# Fitting a minibinder to a DUF3081 protein

The binder covers a patch where a helix of the target lies beside strands and loops, presenting aromatic, aliphatic and polar side chains. The target is a DUF3081 domain-containing protein from Gammaproteobacteria, and the minibinder has 92 residues. Every structure and outcome here is computed, and nothing is measured.

Target sequence: MALHKYLSIFNRVIEHGERRNDKYHSHGLTAWHDFEGYTCFIGYRELTMTIYFHNKYTYDTPDRQTLTEFETLIDQLTNDKAFHG

Starting binder: SAEDMAEIEAILEEIEEIMEKYKKQPGEPELNKMIDKLNELIKDIEEIIAMQDEEDEELLNLAYYALVYAKYLRRKARDLREELRRRKKGGQ

The binder meets the target mainly through its third helix, which includes positions 57 to 79. Each variant mutates the incumbent, the best binder so far, and is compared with it.

## V68M

Is the V68M variant predicted to strengthen or weaken binding?

Result: Predicted to weaken it. The binder's Val68 rests on the target's Leu7 and Phe10. Methionine keeps Phe10 and reaches His33 and Cys40 but leaves Leu7, suggesting that a compact, branched side chain fits better. Val68 stays.

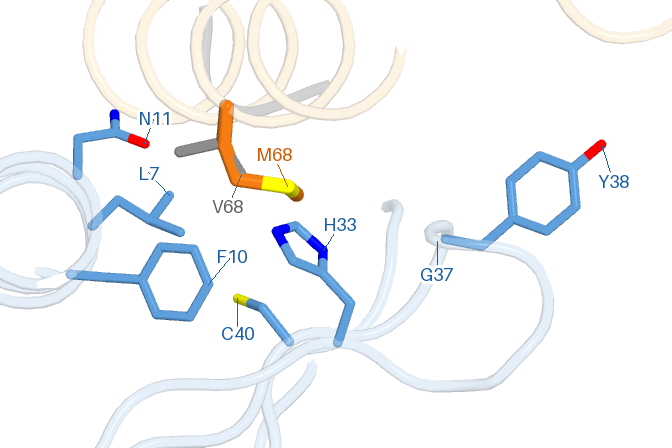
V68M near target Leu7, Phe10, His33 and Cys40, with the old side chain gray, the new one orange and target residues blue. Throughout, dashed lines are the polar contacts of just the one model drawn; a bond that most other predictions lack is treated as absent in the text.

## Y64A and L67S

Could Y64A with L67S give the binder a tighter hold?

Result: No, the predicted hold stays similar. Alanine keeps tyrosine's contacts with target His4 and Leu7 but loses Ser8. Serine hydrogen-bonds to target Asn11, where leucine had no steady partner. Loss and gain may cancel, and neither mutation is kept.

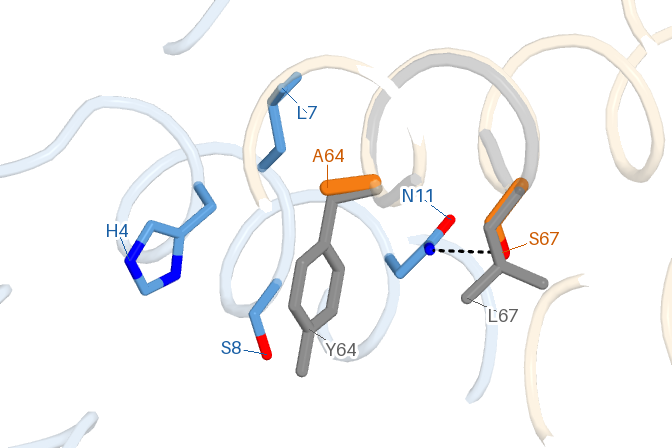
Y64A and L67S near target His4, Leu7, Ser8 and Asn11.

## K71S and R75V

Would the binder bind better or worse after K71S and R75V?

Result: Much worse, by prediction. Lys71 forms a salt bridge with target Glu15, whereas serine only grazes Asn11. Arg75 brushes target Ile14, Tyr24 and His33, and valine only Tyr24. Binder Glu57 also leaves target Ala2. The lost charge pair is a plausible cause, though either mutation could contribute. Both are dropped.

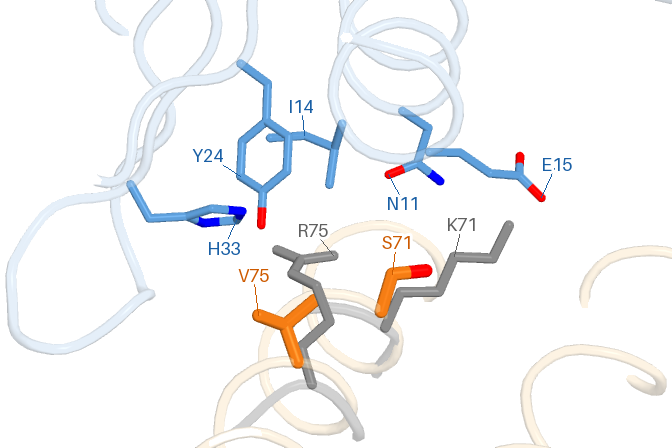
K71S and R75V near target Asn11, Ile14, Glu15, Tyr24 and His33.

## N61E

Is N61E likely to strengthen binding?

Result: No, it is predicted to weaken it greatly. Asn61 hydrogen-bonds to the backbone of target His4. Glutamate touches target Leu3, His4 and Asn55 and bonds to Asn55, but the backbone bond disappears, as does binder Tyr72's bond to target Phe35. The site seems to prefer a short, neutral amide, so Asn61 stays.

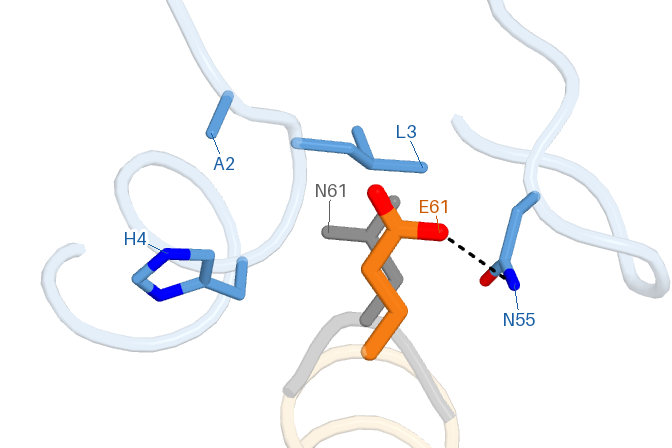
N61E near target Leu3, His4 and Asn55.

## L60V

Is L60V predicted to strengthen or weaken binding?

Result: Predicted to weaken it. Both side chains lie against target His4, so the contacts leave this unexplained. Valine's shorter reach or poorer fit to a helix may matter. Leu60 stays.

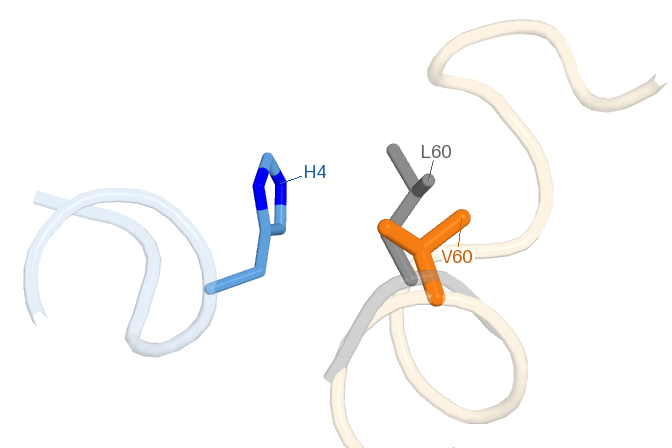
L60V beside target His4.

## R75K

Could R75K tighten the binder's hold?

Result: No, the modelled hold is looser. Lysine keeps the positive charge and light contact with target Ile14 and Tyr24, but misses His33. Arginine's longer reach and broad tip may count for more than charge alone, and it is retained.

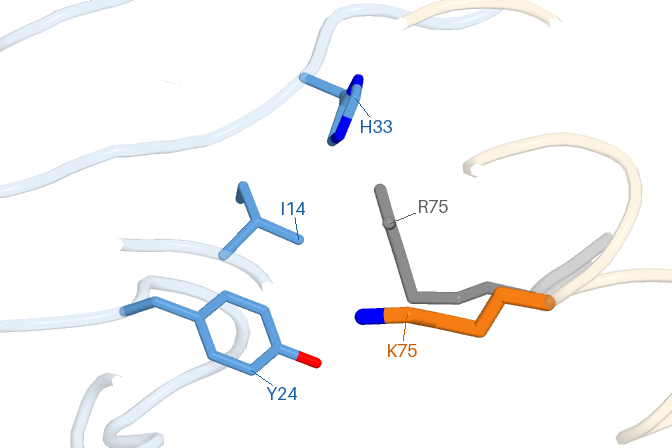
R75K near target Ile14, Tyr24 and His33.

## L60Q and K71Y

Would binding be better or worse after L60Q and K71Y?

Result: Far worse, the prediction says. Glutamine still touches target His4, while tyrosine trades the Glu15 salt bridge for packing on target Asn11. Binder Tyr65 and Tyr69 gain backbone hydrogen bonds to the target, evidently without compensating. Suspicion again falls on losing Lys71, though L60Q may share the blame. Neither is kept.

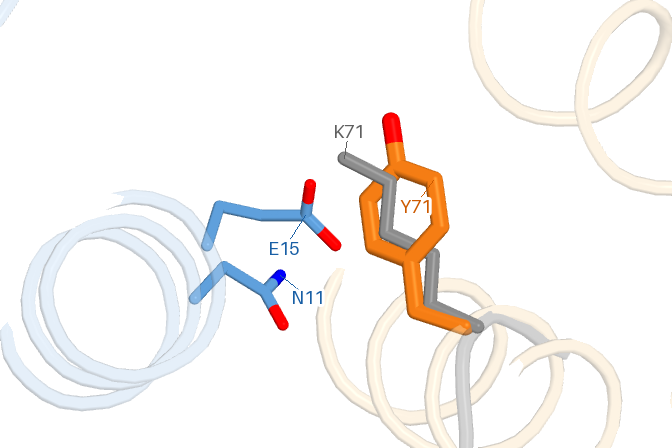
K71Y near target Asn11 and Glu15.

## M34Q and Y64T

Are M34Q and Y64T likely to strengthen binding?

Result: Yes, stronger binding is predicted. Position 34, in the binder's second helix, has no steady target contact before or after. Thr64 keeps target His4 and Leu7 and gives up Ser8. Elsewhere, binder Lys23 gains a salt bridge with target Glu36, and binder Val68 meets target Asn11. The binder may settle differently, but neither mutation can be credited alone. Both enter the new incumbent.

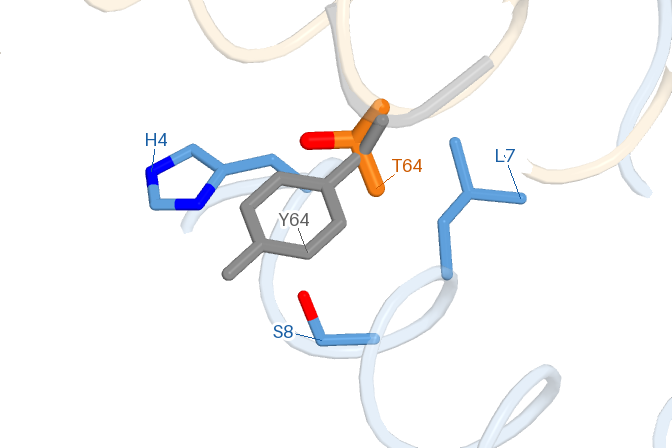
Y64T near target His4, Leu7 and Ser8.

## D79G

Is D79G predicted to strengthen or weaken binding?

Result: Neither; predicted binding stays about the same. Glycine removes Asp79's salt bridge with target Arg19 and adds no contact. This pair seems dispensable, perhaps because water competes for its charges. The incumbent keeps Asp79.

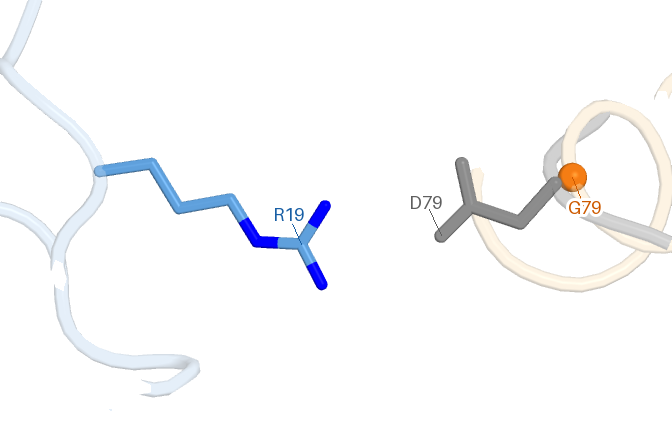
D79G beside target Arg19.

## R75G

Could R75G give a tighter hold?

Result: No, a looser hold is expected. In this incumbent, Arg75 lies against target Ile14 and hydrogen-bonds to His33. Glycine loses both and may loosen the helix, which a new bond from binder Asn61 to target Asn55 apparently cannot offset. Arg75 stays.

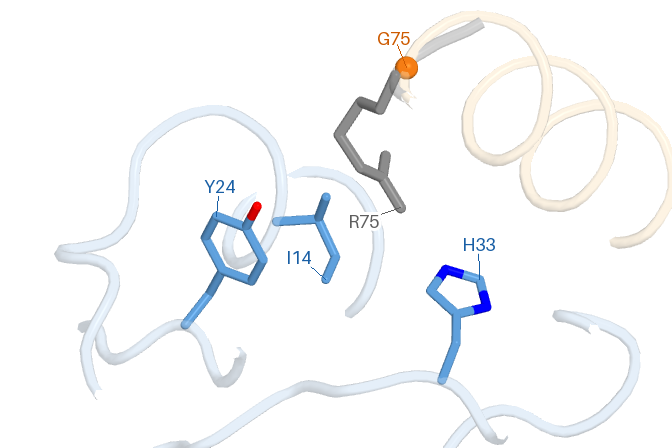
R75G near target Ile14, Tyr24 and His33.

## N61E and Y72P

Would the binder bind better or worse after N61E and Y72P?

Result: Much worse, according to the model, which finds no reliable placement for the binder. The original residues hydrogen-bond to the target backbone, Asn61 at His4 and Tyr72 at Phe35. N61E already fared badly alone, and proline probably adds a disrupted helix. Both are discarded.

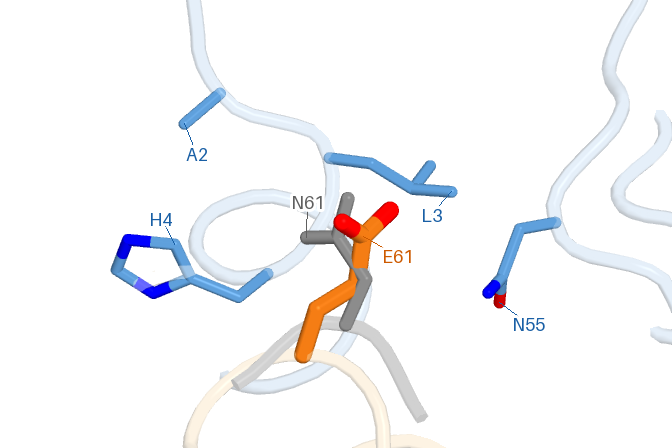
N61E near target Ala2, Leu3, His4 and Asn55.

## Y69V

Is Y69V likely to strengthen binding?

Result: Yes, the prediction favors it. Tyr69 touches target Gly37 and Tyr38 and hydrogen-bonds to the latter. Valine keeps only the packing on Tyr38, which binder Met19 now also reaches. The smaller side chain may let that target ring nestle between the binder's helices. Y69V joins the incumbent.

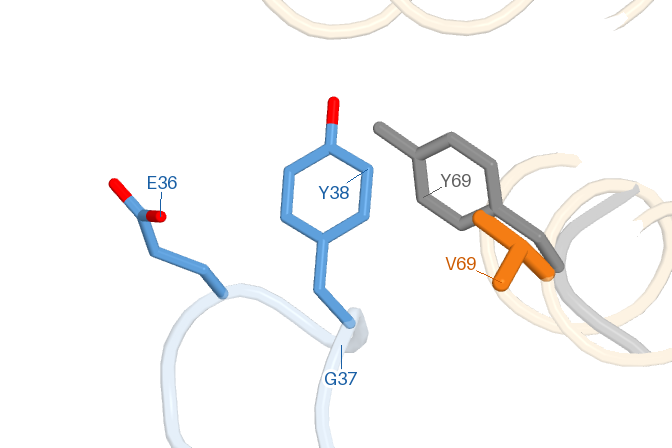
Y69V near target Glu36, Gly37 and Tyr38.

## E16N and Y65M

Are E16N and Y65M predicted to strengthen or weaken binding?

Result: Predicted to weaken it. In the binder's first helix, Asn16 hydrogen-bonds to target Tyr38, where glutamate only packed. Met65 keeps target Phe53 and adds Leu7, but lacks tyrosine's bond to the Tyr38 backbone. Binder Asn61 also leaves target Leu3. The missing backbone bond may be the cost, although the mutations are not separated. Neither is kept.

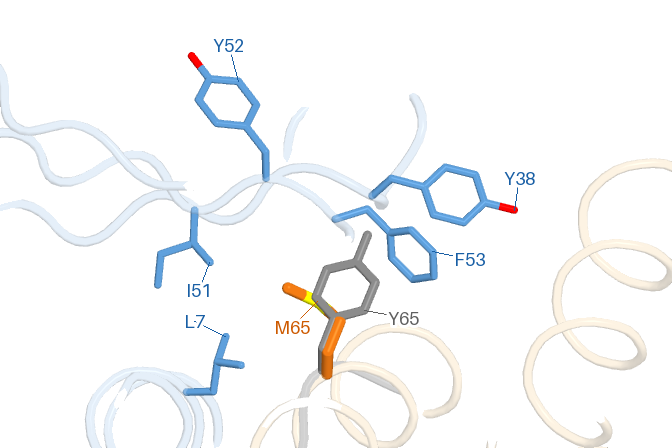
Y65M near target Leu7, Tyr38 and Phe53.

## L12I and T64Y

Could L12I with T64Y tighten the hold?

Result: No, the computed hold loosens. Ile12, in the first helix, touches target Phe53 just as leucine does. Tyr64 adds target Ser8 to His4 and Leu7, while binder Val69 loses target Tyr38. This fits the earlier gain when Tyr64 was replaced, but L12I could also be responsible. The incumbent stands.

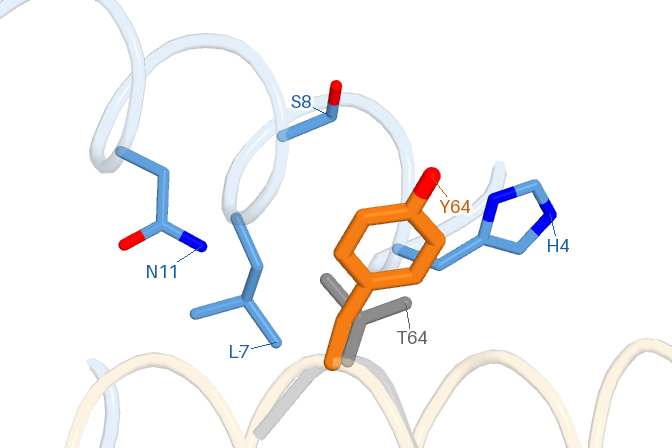
T64Y near target His4, Leu7, Ser8 and Asn11.

## Y72K

Would binding be better or worse after Y72K?

Result: Far worse, as modelled. Tyr72 spreads over target His33, Glu36 and Gly37 and bonds to the Phe35 backbone. Lysine keeps His33 and gains a salt bridge and backbone bond with target Asp34, but abandons the rest. A flexible charged chain seems a poor substitute for a ring covering this loop. Tyr72 stays.

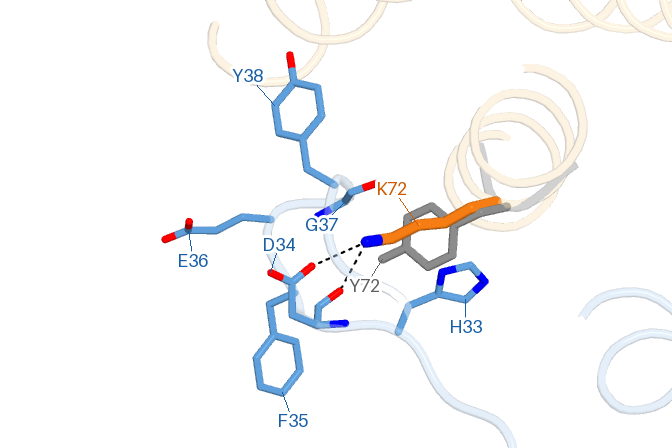
Y72K beside the target stretch from His33 to Tyr38.

## E57D

Is E57D likely to strengthen binding?

Result: No, it is predicted to be neutral. Aspartate keeps glutamate's contact with target Ala2 and adds packing and a hydrogen bond with His4. Such a bond at the edge of the site may merely replace one to water. Glu57 stays.

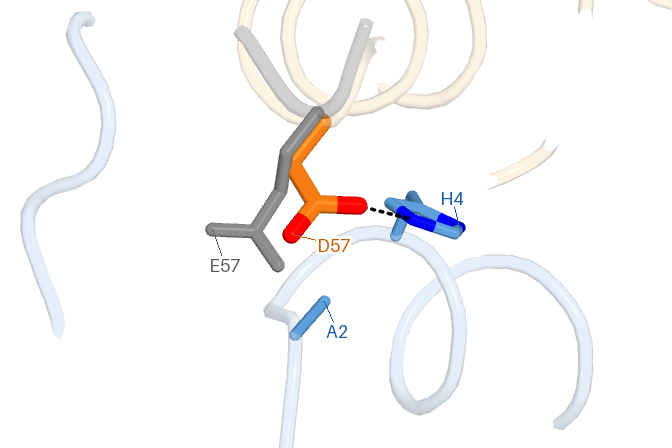
E57D near target Ala2 and His4.

## T64W

Is T64W predicted to strengthen or weaken binding?

Result: Predicted to strengthen it. Tryptophan extends threonine's coverage of target His4 and Leu7 to Ser8 and Asn11. Binder Tyr65 gains packing on target Tyr38 and Tyr52, and binder Lys71 bonds to target Asn11, though Val68 loses Leu7. Bulk alone is an unlikely explanation, since tyrosine showed no advantage over smaller residues. Reaching along the target helix to Asn11 may be the difference. T64W joins the incumbent.

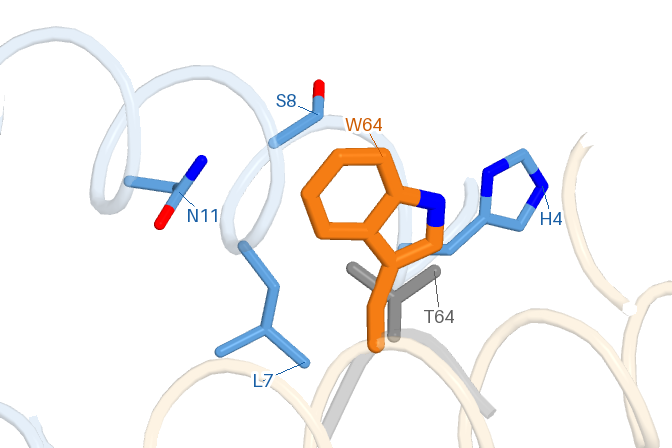
T64W near target His4, Leu7, Ser8 and Asn11.

## K33E and E58L

Could K33E with E58L give a tighter hold?

Result: No, the expected hold stays similar. Position 33, in the binder's second helix, has no steady target contact either way. Leu58 newly touches target Asn55. Binder Met19, Asn61 and Tyr72 gain contacts while Lys23 and Val69 lose some, so the shifts may balance. Neither mutation is kept.

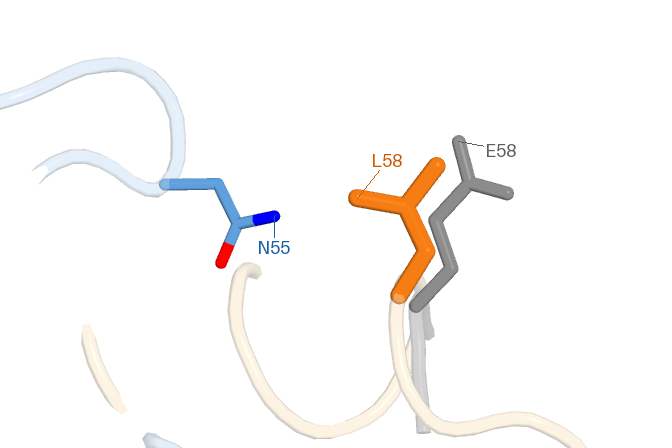
E58L beside target Asn55.

## D44E

Would the binder bind better or worse after D44E?

Result: Neither, predicted binding is similar. This second-helix position keeps its charge and makes no steady target contact. Binder Tyr72 gains packing on target Phe35 and Lys71 loses its bond to target Asn11, with little apparent effect. Asp44 stays.

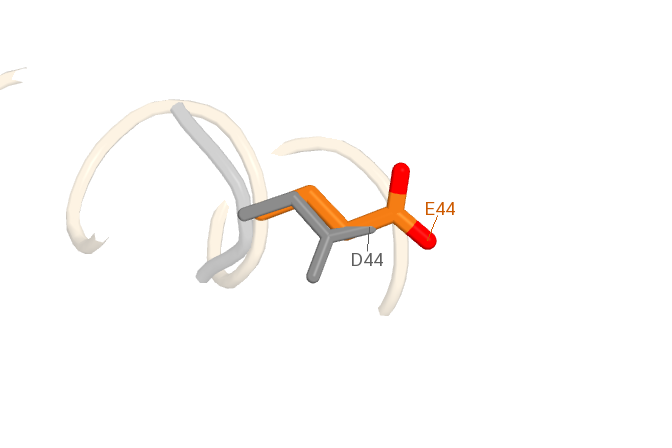
D44E, with no target residue close enough to be drawn.

## The overall best design

The final incumbent carries M34Q, Y64W (by way of threonine) and Y69V. It is predicted to bind far better than the starting design, with a confidently modelled interface.

Final binder: SAEDMAEIEAILEEIEEIMEKYKKQPGEPELNKQIDKLNELIKDIEEIIAMQDEEDEELLNLAWYALVVAKYLRRKARDLREELRRRKKGGQ

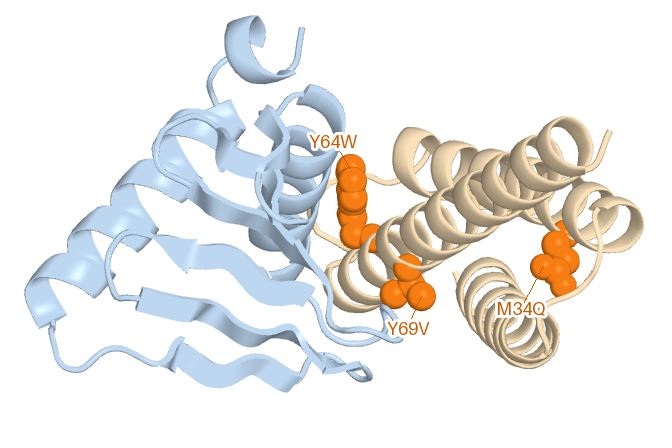
The final complex, with the target pale blue, the binder pale orange and side chains that differ from the start as orange spheres.

## What this target wants

Along the target's helix, the predictions favor leucine at binder position 60, a neutral asparagine at 61 bonding to the His4 backbone, tryptophan at 64 and a compact valine at 68. Lysine at 71, paired with target Glu15, also looks valuable, though it was never changed alone.

Across the target's loops and strands, they favor tyrosine at binder position 72, arginine at 75 and a small hydrophobic residue at 69, beside target Tyr38. Tyrosine at 65 is supported less directly. From the first helix, binder Leu12, Met19 and Lys23 complete the interface against target Phe53, Tyr38 and Glu36.

The predictions argue against glutamate at 61, methionine at 68, valine at 60, lysine or proline at 72, and shortening Arg75. The changes tried at 33, 44, 57, 58 and 79 make little difference. A new hydrogen bond or salt bridge is no guarantee of a predicted gain, especially when it displaces an existing backbone bond or close packing.